# Substitutions in an antibody Fv against a gp18 plug domain protein

A tyrosine on a strand of the target, with a lysine and two acidic residues nearby, marked a site where both chains of an antibody Fv made contact. The target was a cyanophage baseplate Pam3 plug gp18 domain-containing protein from Vibrionaceae.

Target sequence: MKVKFSFNTYYSETRVSVTLDSVGYDIELIWLDVEELWIASVYQNGRAVTEGRVVVVDMDLFGNIPNVGKLTFEGEKPNRNNIGVDCFLFYYEVSNV

Starting Fv: VH: EVQLVESGGGLVQPGGSLRLSCAASEFTISDKWMSWVRQAPGKGLEWVSVIYNNGDTFYADSVKGRFTISRDNSKNTLYLQMNSLRAEDTGVYYCARVLIGKLDYWGQGTLVTVSS VL: DIQMTQSPSSLSASVGDRVTITCQASQDISDFLNWYQQKPGKAPKLLIFDADKLHTGVPSRFSASGSGTDFTFTISSLQPEDIATYYCHQHGTRVDTFGQGTRLEIK

The predicted pose of the binder on its target:
């Protein structure tokens, strides 16, 4: 099943707590003013699953983790103002094929 | 404007193989998800397959194991390799561009006829 | 795979009529549902995405609503150019499915 996320990007640093396939995660987005890009980090129980990943559409934030779903941004190229407008974070649940 | 042009359809016997092509223009095919959708004569639309821009692929159960979606980024072209064809695979095959679940641009289709 | 059931299978209406088509999903698909129009001999065309959002350039007489399993598509005042078959399409999983279609004719 597909899940779409909401972030409050009024702030240049924002975090949401979510449950994905019955596992709790914290997902953090930080805007880097000088670099003009977002970075994403994902934590489970305070431990980094991945950190400081440049937000690029269609890159799986869980790409190095076996047996989990896909966590990816989709839509237009990310900028400071378009997360939740025309660029969205989605989670695709694990396929049991 | 965005254009998708399918080709490679034709008459083939059951058990045979056929490769469909979909040439894209005015956008880079590797930047988008691409899908195949088919329609049997006089029937409704049936989703067939998708390829993500990262290369992952998914298939409808009716074609899984027999059809392969792929692309050649240097030719900006999507492919559907169809093996072990059956009479029920007969129909018009459309390629479509996918944007956040939307099939926003479609080709005009190519006819595949599977009959003995 | 998620099954999509459209009602009715066919429909005749007069110009100016309000037309309503429904689509039911076999499981909860949130708002991940699109509507397409296919005129005879043509490829399908996107009308509405994500349950209720009008695609660019689509006339305002087209609208839709719903979430979860039950979805409704409406033409507020039928025009002659609206003769077509209409399809719902779910994208709530990695494998998409279409409804069987609703053929719309003008009386």
């Amino acid at each position: 099943m597909k899940v779409k996320f909401s972030f409050n990007t009024y702030y240049s640093e924002t975090r949401v707590s979510v449950t994905l396939d019955s596992v709790g995660y914290d997902i953090e987005l930080i805007w880097l003013d000088v670099e003009e890009l977002w970075i994403a980090s994902v934590y489970q129980n305070g431990r980094a699953v991945t950190e400081g990943r440049v937000v690029v559409v269609d890159m799986d934030l869980f790409g190095n983790i076996p047996n989990v779903g896909k966590l990816t941004f989709e839509g237009e190229k990310p900028n400071r103002n378009n997360i939740g407008v025309d660029c969205f974070l989605f989670y695709y649940e694990v396929s049991n094929v | 404007e965005v254009q998708l042009v399918e080709s490679g359809g034709g008459l083939v016997q059951p058990g045979g193989s056929l490769r469909l092509s979909c040439a894209a223009s005015e956008f880079t095919i590797s930047d988008k998800w691409m899908s195949w959708v088919r329609q049997a004569p006089g029937k409704g639309l049936e989703w067939v397959s998708v390829i993500y821009n990262n290369g992952d692929t998914f298939y409808a159960d009716s074609v899984k194991g027999r059809f392969t979606i792929s692309r050649d980024n240097s030719k900006n072209t999507l492919y559907l390799q169809m093996n072990s064809l059956r009479a029920e695979d007969t129909g018009v095959y459309y390629c479509a561009r996918v944007l956040i679940g939307k099939l926003d641009y479609w080709g005009q289709g190519t006819l595949v006829t599977v009959s003995s | 795979d998620i099954q999509m059931t459209q009602s009715p299978s066919s429909l005749s209406a007069s110009v100016g009529d309000r037309v309503t088509i429904t689509c039911q999903a076999s499981q909860d698909i949130s708002d991940f549902l699109n509507w397409y129009q296919q005129k005879p001999g043509k490829a399908p065309k996107l009308l509405i995405f994500d349950a209720d959002k009008l695609h660019t350039g689509v006339p305002s007489r087209f609208s839709a609503s719903g979430s979860g399993t039950d979805f409704t598509f409406t033409i507020s005042s039928l025009q002659p150019e609206d003769i077509a078959t209409y399809y719902c399409h779910q994208h709530g999983t990695r494998v998409d499915t279409f409804g069987q279609g609703t053929r719309l004719e003008i009386k």

All structures and outcomes here were predicted by computation, and none was measured. Residues are numbered sequentially along each chain, not by an antibody scheme. Each mutant was built on and compared with the template, the best design up to that point.

## Heavy-chain W33R

Heavy-chain Trp33 in CDR-H1 hydrogen-bonded to target Asp58 and lay against Glu74 and Tyr92. Arginine in its place was predicted to boost binding and was carried forward. It formed salt bridges with both acids and a hydrogen bond to Tyr92, suggesting that a cation suited this acidic patch better than a neutral indole.

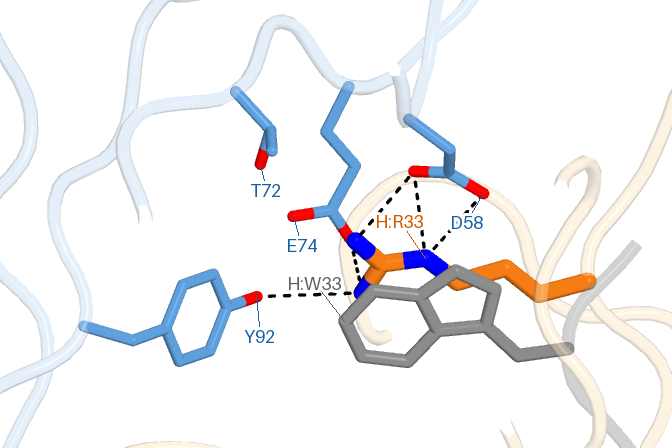
Heavy-chain W33R, with the old side chain gray, the new one orange, and target Asp58, Thr72, Glu74 and Tyr92 blue. In every panel, a dashed line is a polar contact in that particular model; some don't hold up in repeat predictions, and the text doesn't count them.

## Heavy-chain L99D

Aspartate replaced heavy-chain Leu99 of CDR-H3, which rested on target Gly75 and Glu76. The mutant scored far below the template. Its carboxylate sat close to Glu76, probably trading useful packing for repulsion.

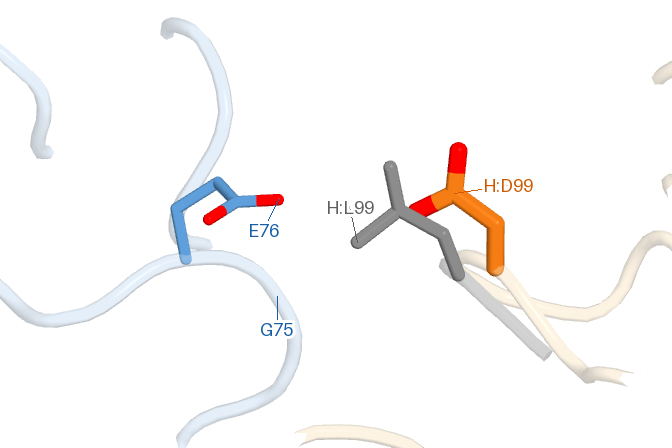
Heavy-chain L99D beside target Gly75 and Glu76.

## Light-chain R94Y

Light-chain Arg94 in CDR-L3 lay against target Tyr92 and Asn96. Tyrosine here was favored by the calculation and joined the template. It kept both contacts and added target Lys70, while light-chain Phe32 gained contact with target Met1. A neutral ring was plausibly a better neighbor for the lysine than another cation.

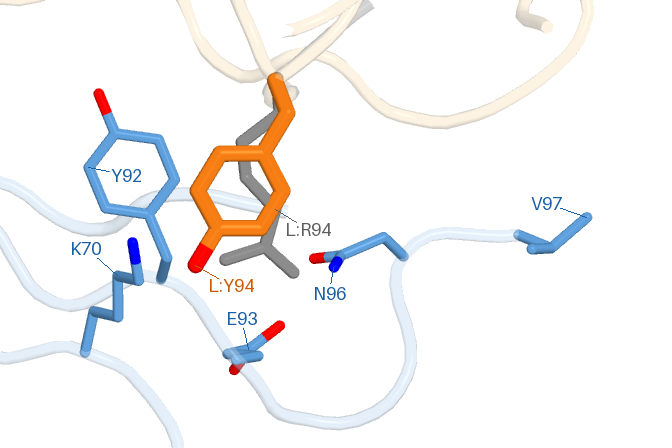
Light-chain R94Y among target Lys70, Tyr92 and Asn96.

## Heavy-chain K32H

Heavy-chain Lys32 in CDR-H1 formed a salt bridge with target Glu76. Changing it to histidine was expected to hurt. Shorter and mostly uncharged, histidine only grazed the glutamate, so the lost ion pair was the likely cost.

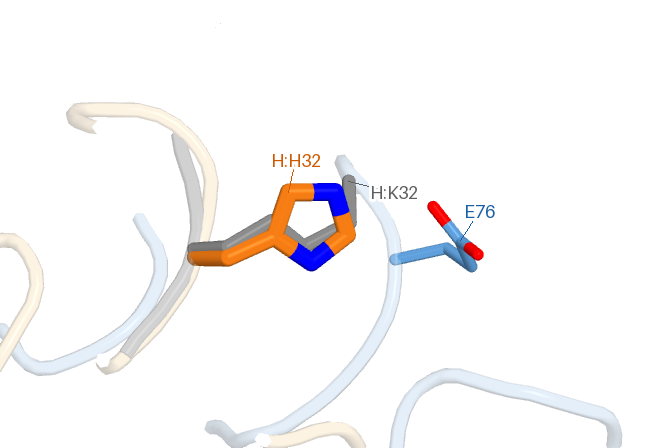
Heavy-chain K32H beside target Glu76.

## Heavy-chain D31F and light-chain D28S

Heavy-chain Asp31 in CDR-H1, which had no consistent target partner, became phenylalanine, and light-chain Asp28 in CDR-L1, which brushed target Met1, became serine. The pair was predicted to diminish binding sharply. Neither position changed its contacts, although heavy-chain Ile100 gained target Glu74 and light-chain Phe32 lost target Met1. These shifts did not explain so large a drop.

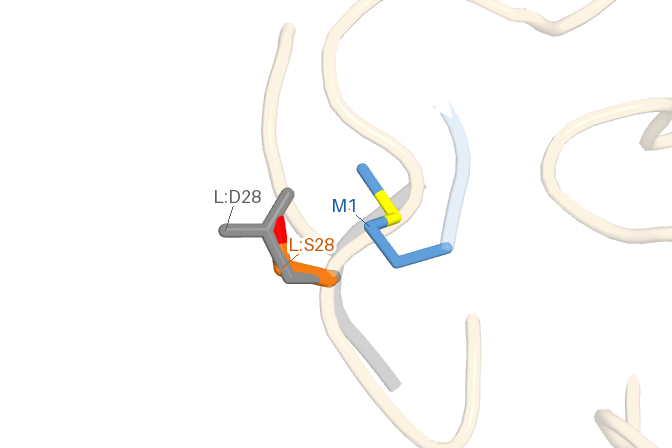
Light-chain D28S beside target Met1.

## Heavy-chain L99N and light-chain Y94L

Asparagine replaced heavy-chain Leu99, against target Gly75 and Glu76, and leucine replaced light-chain Tyr94, against target Lys70, Tyr92 and Asn96. The calculation disfavored this mutant. Asn99 found no stable partner, Leu94 no longer reached Asn96, and light-chain Phe32 lost target Met1. Reduced packing at either substituted position could have been responsible.

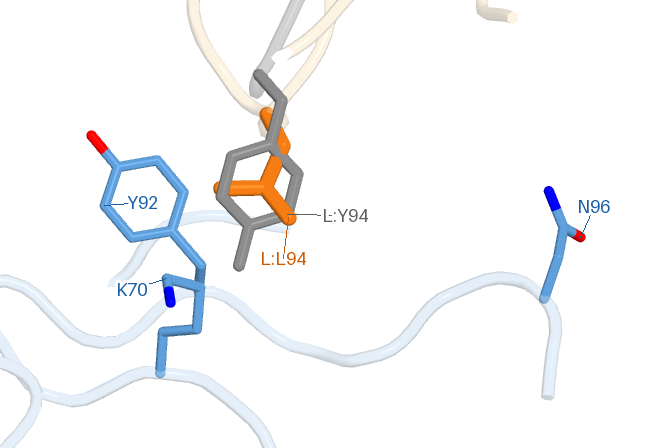
Light-chain Y94L among target Lys70, Tyr92 and Asn96.

## Light-chain T93L and Y94W

In CDR-L3, light-chain Thr93 skimmed target Met1, Tyr92 and Asn96, while Tyr94 pressed on target Lys70, Tyr92 and Asn96. Leucine and tryptophan, respectively, were together predicted to be very harmful. Leu93 remained peripheral. Trp94 exchanged Asn96 for Ser95 and hydrogen-bonded to the backbone of target Glu93, and light-chain Phe32 lost target Met1. The added bulk may have strained the loop, but the contacts gave no clear cause.

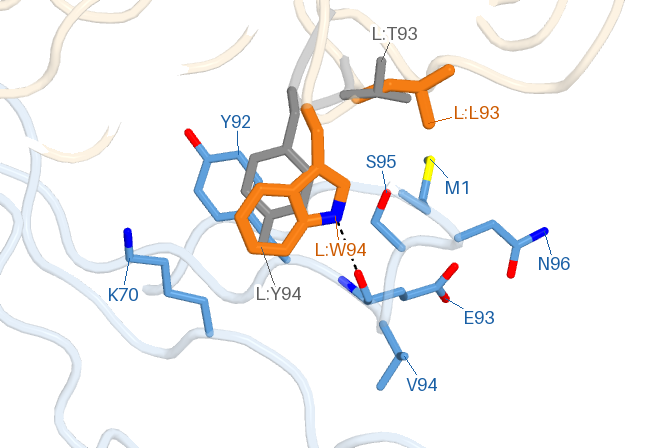
Light-chain T93L and Y94W near target Met1, Lys70, Tyr92, Glu93, Ser95 and Asn96.

## Light-chain Q27R and H91Q

Arginine replaced light-chain Gln27 in CDR-L1, which made no lasting contact, and glutamine replaced His91 in CDR-L3, which hydrogen-bonded to target Lys2 through both backbone and side chain. This mutant scored below the template. Gln91 kept both bonds, and Arg27 only grazed target Met1 and Asn96, leaving the loss unexplained.

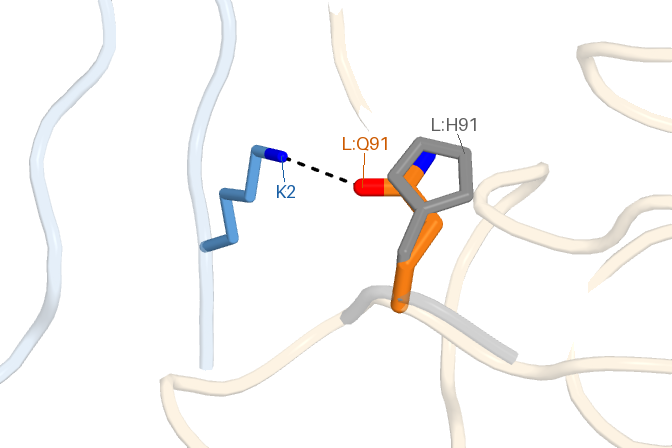
Light-chain H91Q beside target Lys2.

## Heavy-chain N53L and F58Y

In CDR-H2, heavy-chain Asn53 lay against target Asp58 and made a backbone hydrogen bond to it, while heavy-chain Phe58 scarcely reached target Lys70. Leucine and tyrosine, respectively, were expected to help, and both were kept. Leu53 preserved the backbone bond and extended its packing to target Val57, Tyr58 hydrogen-bonded to Lys70, and heavy-chain Ile100 met target Glu74. The wider nonpolar contact, the new hydroxyl or both may have contributed.

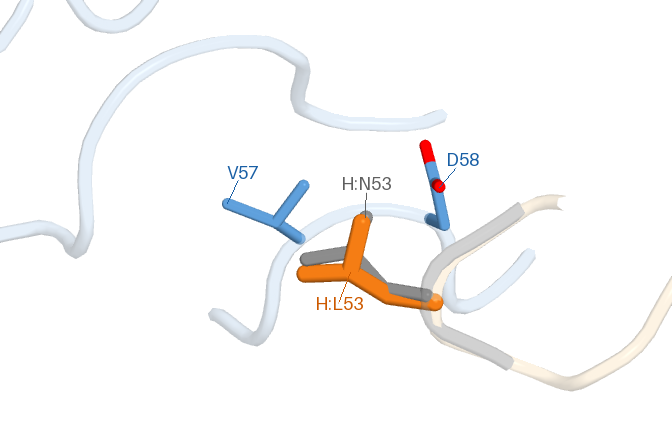
Heavy-chain N53L beside target Val57 and Asp58.

## Heavy-chain Y58K

Heavy-chain Tyr58, now hydrogen-bonded to target Lys70, was changed to lysine. The substitution was predicted to diminish binding. It put two positive charges close together, a likely source of repulsion. Elsewhere, heavy-chain Arg33 settled against target Asp58, and Ile100 left target Glu74.

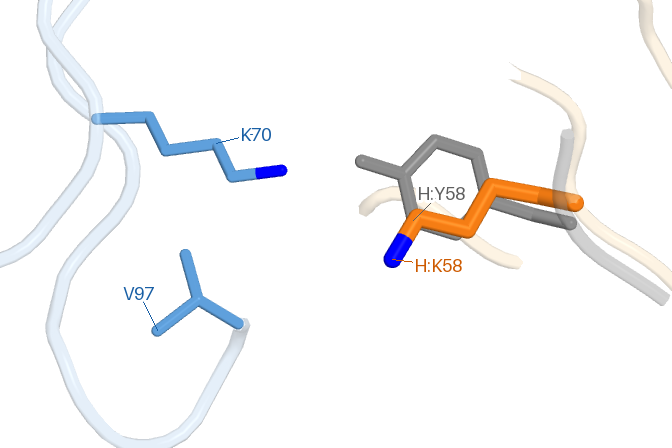
Heavy-chain Y58K near target Lys70 and Val97.

## Heavy-chain Y52W

Heavy-chain Tyr52 in CDR-H2 rested on target Asp58 alone. The tryptophan mutant scored above the template and replaced it. The larger ring spanned target Asp58, Lys70 and Tyr92. Heavy-chain Asp31 and Arg33 gained packing with target Lys77 and Asp58, respectively, and light-chain Tyr94 hydrogen-bonded to the backbone of target Tyr92. These gains apparently outweighed losing the heavy-chain Tyr58 bond to Lys70 and the Ile100 contact with target Glu74.

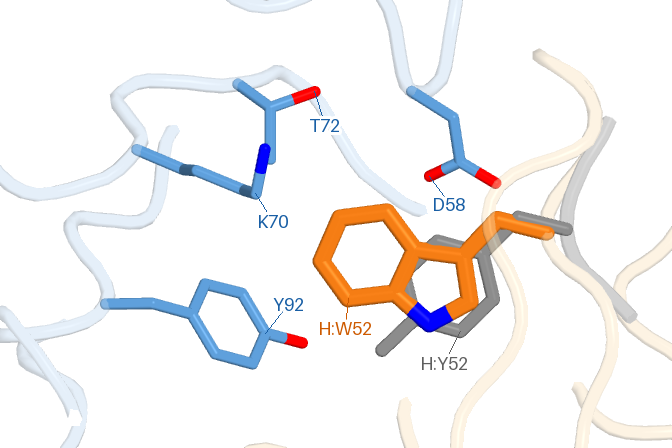
Heavy-chain Y52W among target Asp58, Lys70, Thr72 and Tyr92.

## Light-chain D28S and D50N

Light-chain Asp28 in CDR-L1 and Asp50 in CDR-L2 lightly touched target Met1 and Lys4, respectively. Replacing them with serine and asparagine was predicted to be harmless but no improvement, so the template stood. Ser28 still brushed Met1, and Asn50 had no regular partner. This hinted that heavy-chain D31F had caused the earlier drop when paired with D28S, although the templates differed and neither substitution was tested alone.

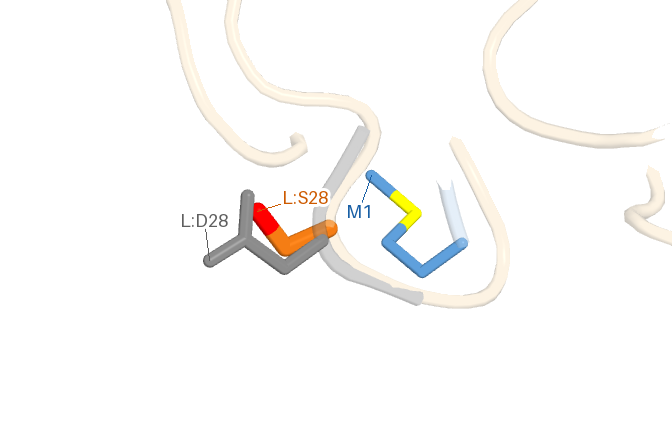
Light-chain D28S near target Met1.

## Heavy-chain R33H

Heavy-chain Arg33 bridged target Asp58 and Glu74 and hydrogen-bonded to Tyr92. Histidine here was strongly disfavored by the calculation. It touched both acids and hydrogen-bonded to Asp58, but lost both salt bridges and the Tyr92 bond. Heavy-chain Asp31 also lost its salt bridge to target Lys77, and Trp52 shifted from target Lys70 to Thr72. As with the original tryptophan, a ring seemed a poor substitute for a long, charged side chain.

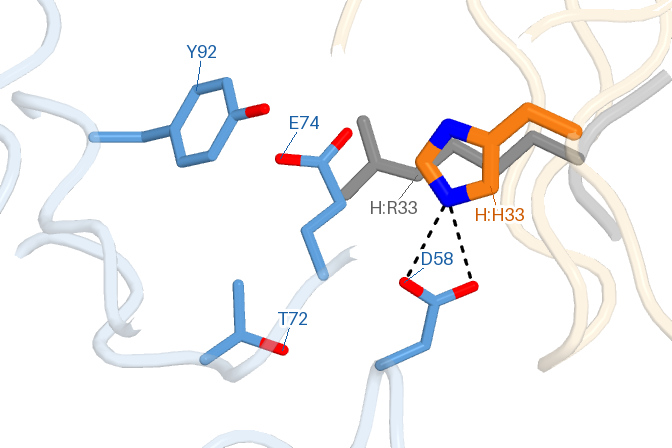
Heavy-chain R33H among target Asp58, Thr72, Glu74 and Tyr92.

## Heavy-chain D56E

Heavy-chain Asp56 in CDR-H2 formed a salt bridge with target Lys70. The glutamate mutant scored about level with the template and was not adopted. It kept the bridge and added packing against the lysine, suggesting that either length of acid would serve.

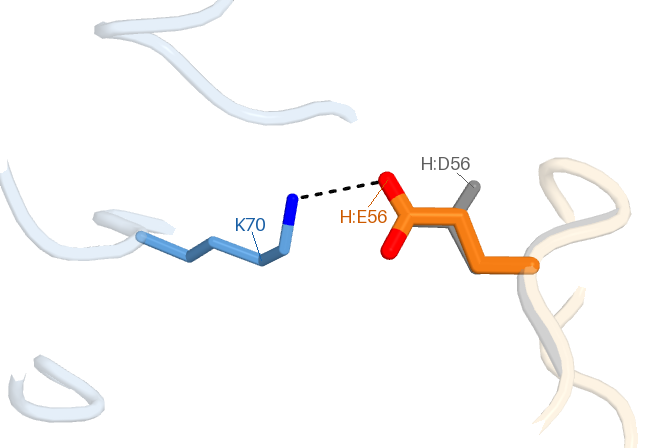
Heavy-chain D56E beside target Lys70.

## Light-chain H91S

Serine replaced light-chain His91, which held target Lys2 by two hydrogen bonds. Predicted binding was essentially unchanged, and histidine was retained. Only the backbone bond survived, so the side-chain bond appeared dispensable.

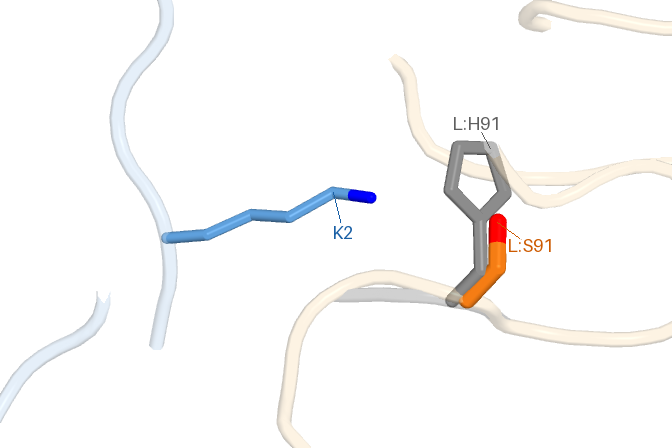
Light-chain H91S beside target Lys2.

## Heavy-chain G101H

Heavy-chain Gly101 in CDR-H3 made only glancing contact with target Glu74. Histidine there was expected to hurt greatly. It merely skimmed target Lys2, Glu74 and Phe90, while heavy-chain Asp31 lost target Lys77 and light-chain Tyr94 lost its bond to the backbone of target Tyr92. The loop may have needed glycine's small size or flexibility to seat the Fv.

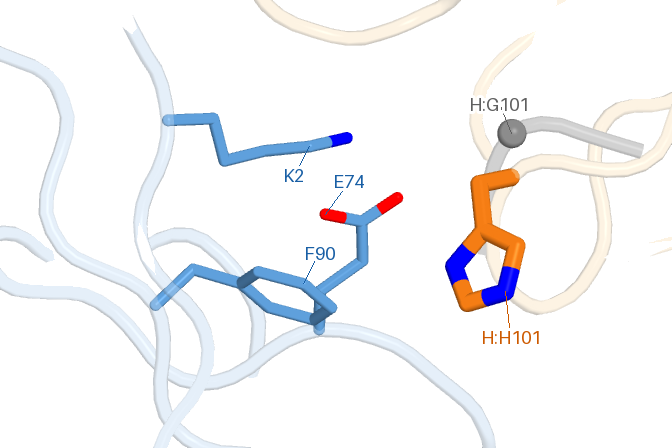
Heavy-chain G101H among target Lys2, Glu74 and Phe90.

## Heavy-chain W33R, Y52W, N53L and F58Y with light-chain R94Y

The best design carried these five substitutions. It scored far above the starting Fv, and its interface was predicted with confidence.

Final Fv: VH: EVQLVESGGGLVQPGGSLRLSCAASEFTISDKRMSWVRQAPGKGLEWVSVIWLNGDTYYADSVKGRFTISRDNSKNTLYLQMNSLRAEDTGVYYCARVLIGKLDYWGQGTLVTVSS VL: DIQMTQSPSSLSASVGDRVTITCQASQDISDFLNWYQQKPGKAPKLLIFDADKLHTGVPSRFSASGSGTDFTFTISSLQPEDIATYYCHQHGTYVDTFGQGTRLEIK

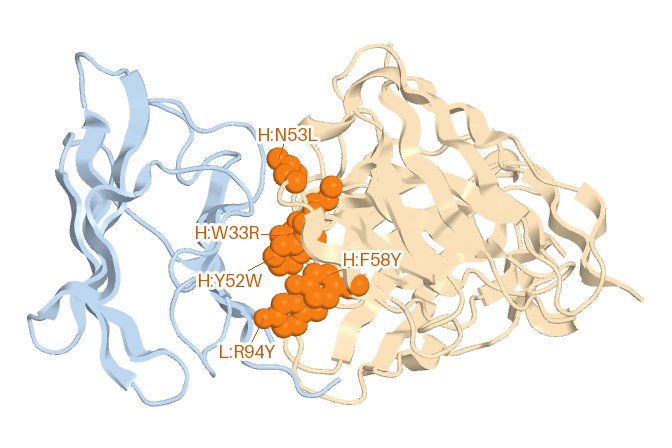
The whole final complex, with the target pale blue, the binder pale orange and the side chains that differ from the start as orange spheres.

## What the predictions favored

The predictions favored heavy-chain charges that complemented the target's. Arg33, bridging target Asp58 and Glu74, was the clearest case. Heavy-chain Lys32 paired with target Glu76, Asp31 with target Lys77, and either acid at position 56 with target Lys70.

They also favored aromatic rings against target Lys70 and Tyr92, supplied by heavy-chain Trp52 and light-chain Tyr94. Heavy-chain Leu53, introduced together with Tyr58, and Leu99 gave nonpolar cover to the target's loops. Heavy-chain Ile100 and light-chain Phe32, neither of which was varied, lay against target Phe90, while the backbone of light-chain residues 91 and 92 held target Lys2.

The calculations disfavored like charges beside target Glu76 or Lys70, and histidine in place of heavy-chain Lys32, Arg33 or Gly101. Less certainly, because they were tested only in pairs, phenylalanine at heavy-chain position 31 and leucine or tryptophan at light-chain position 94 also appeared best avoided.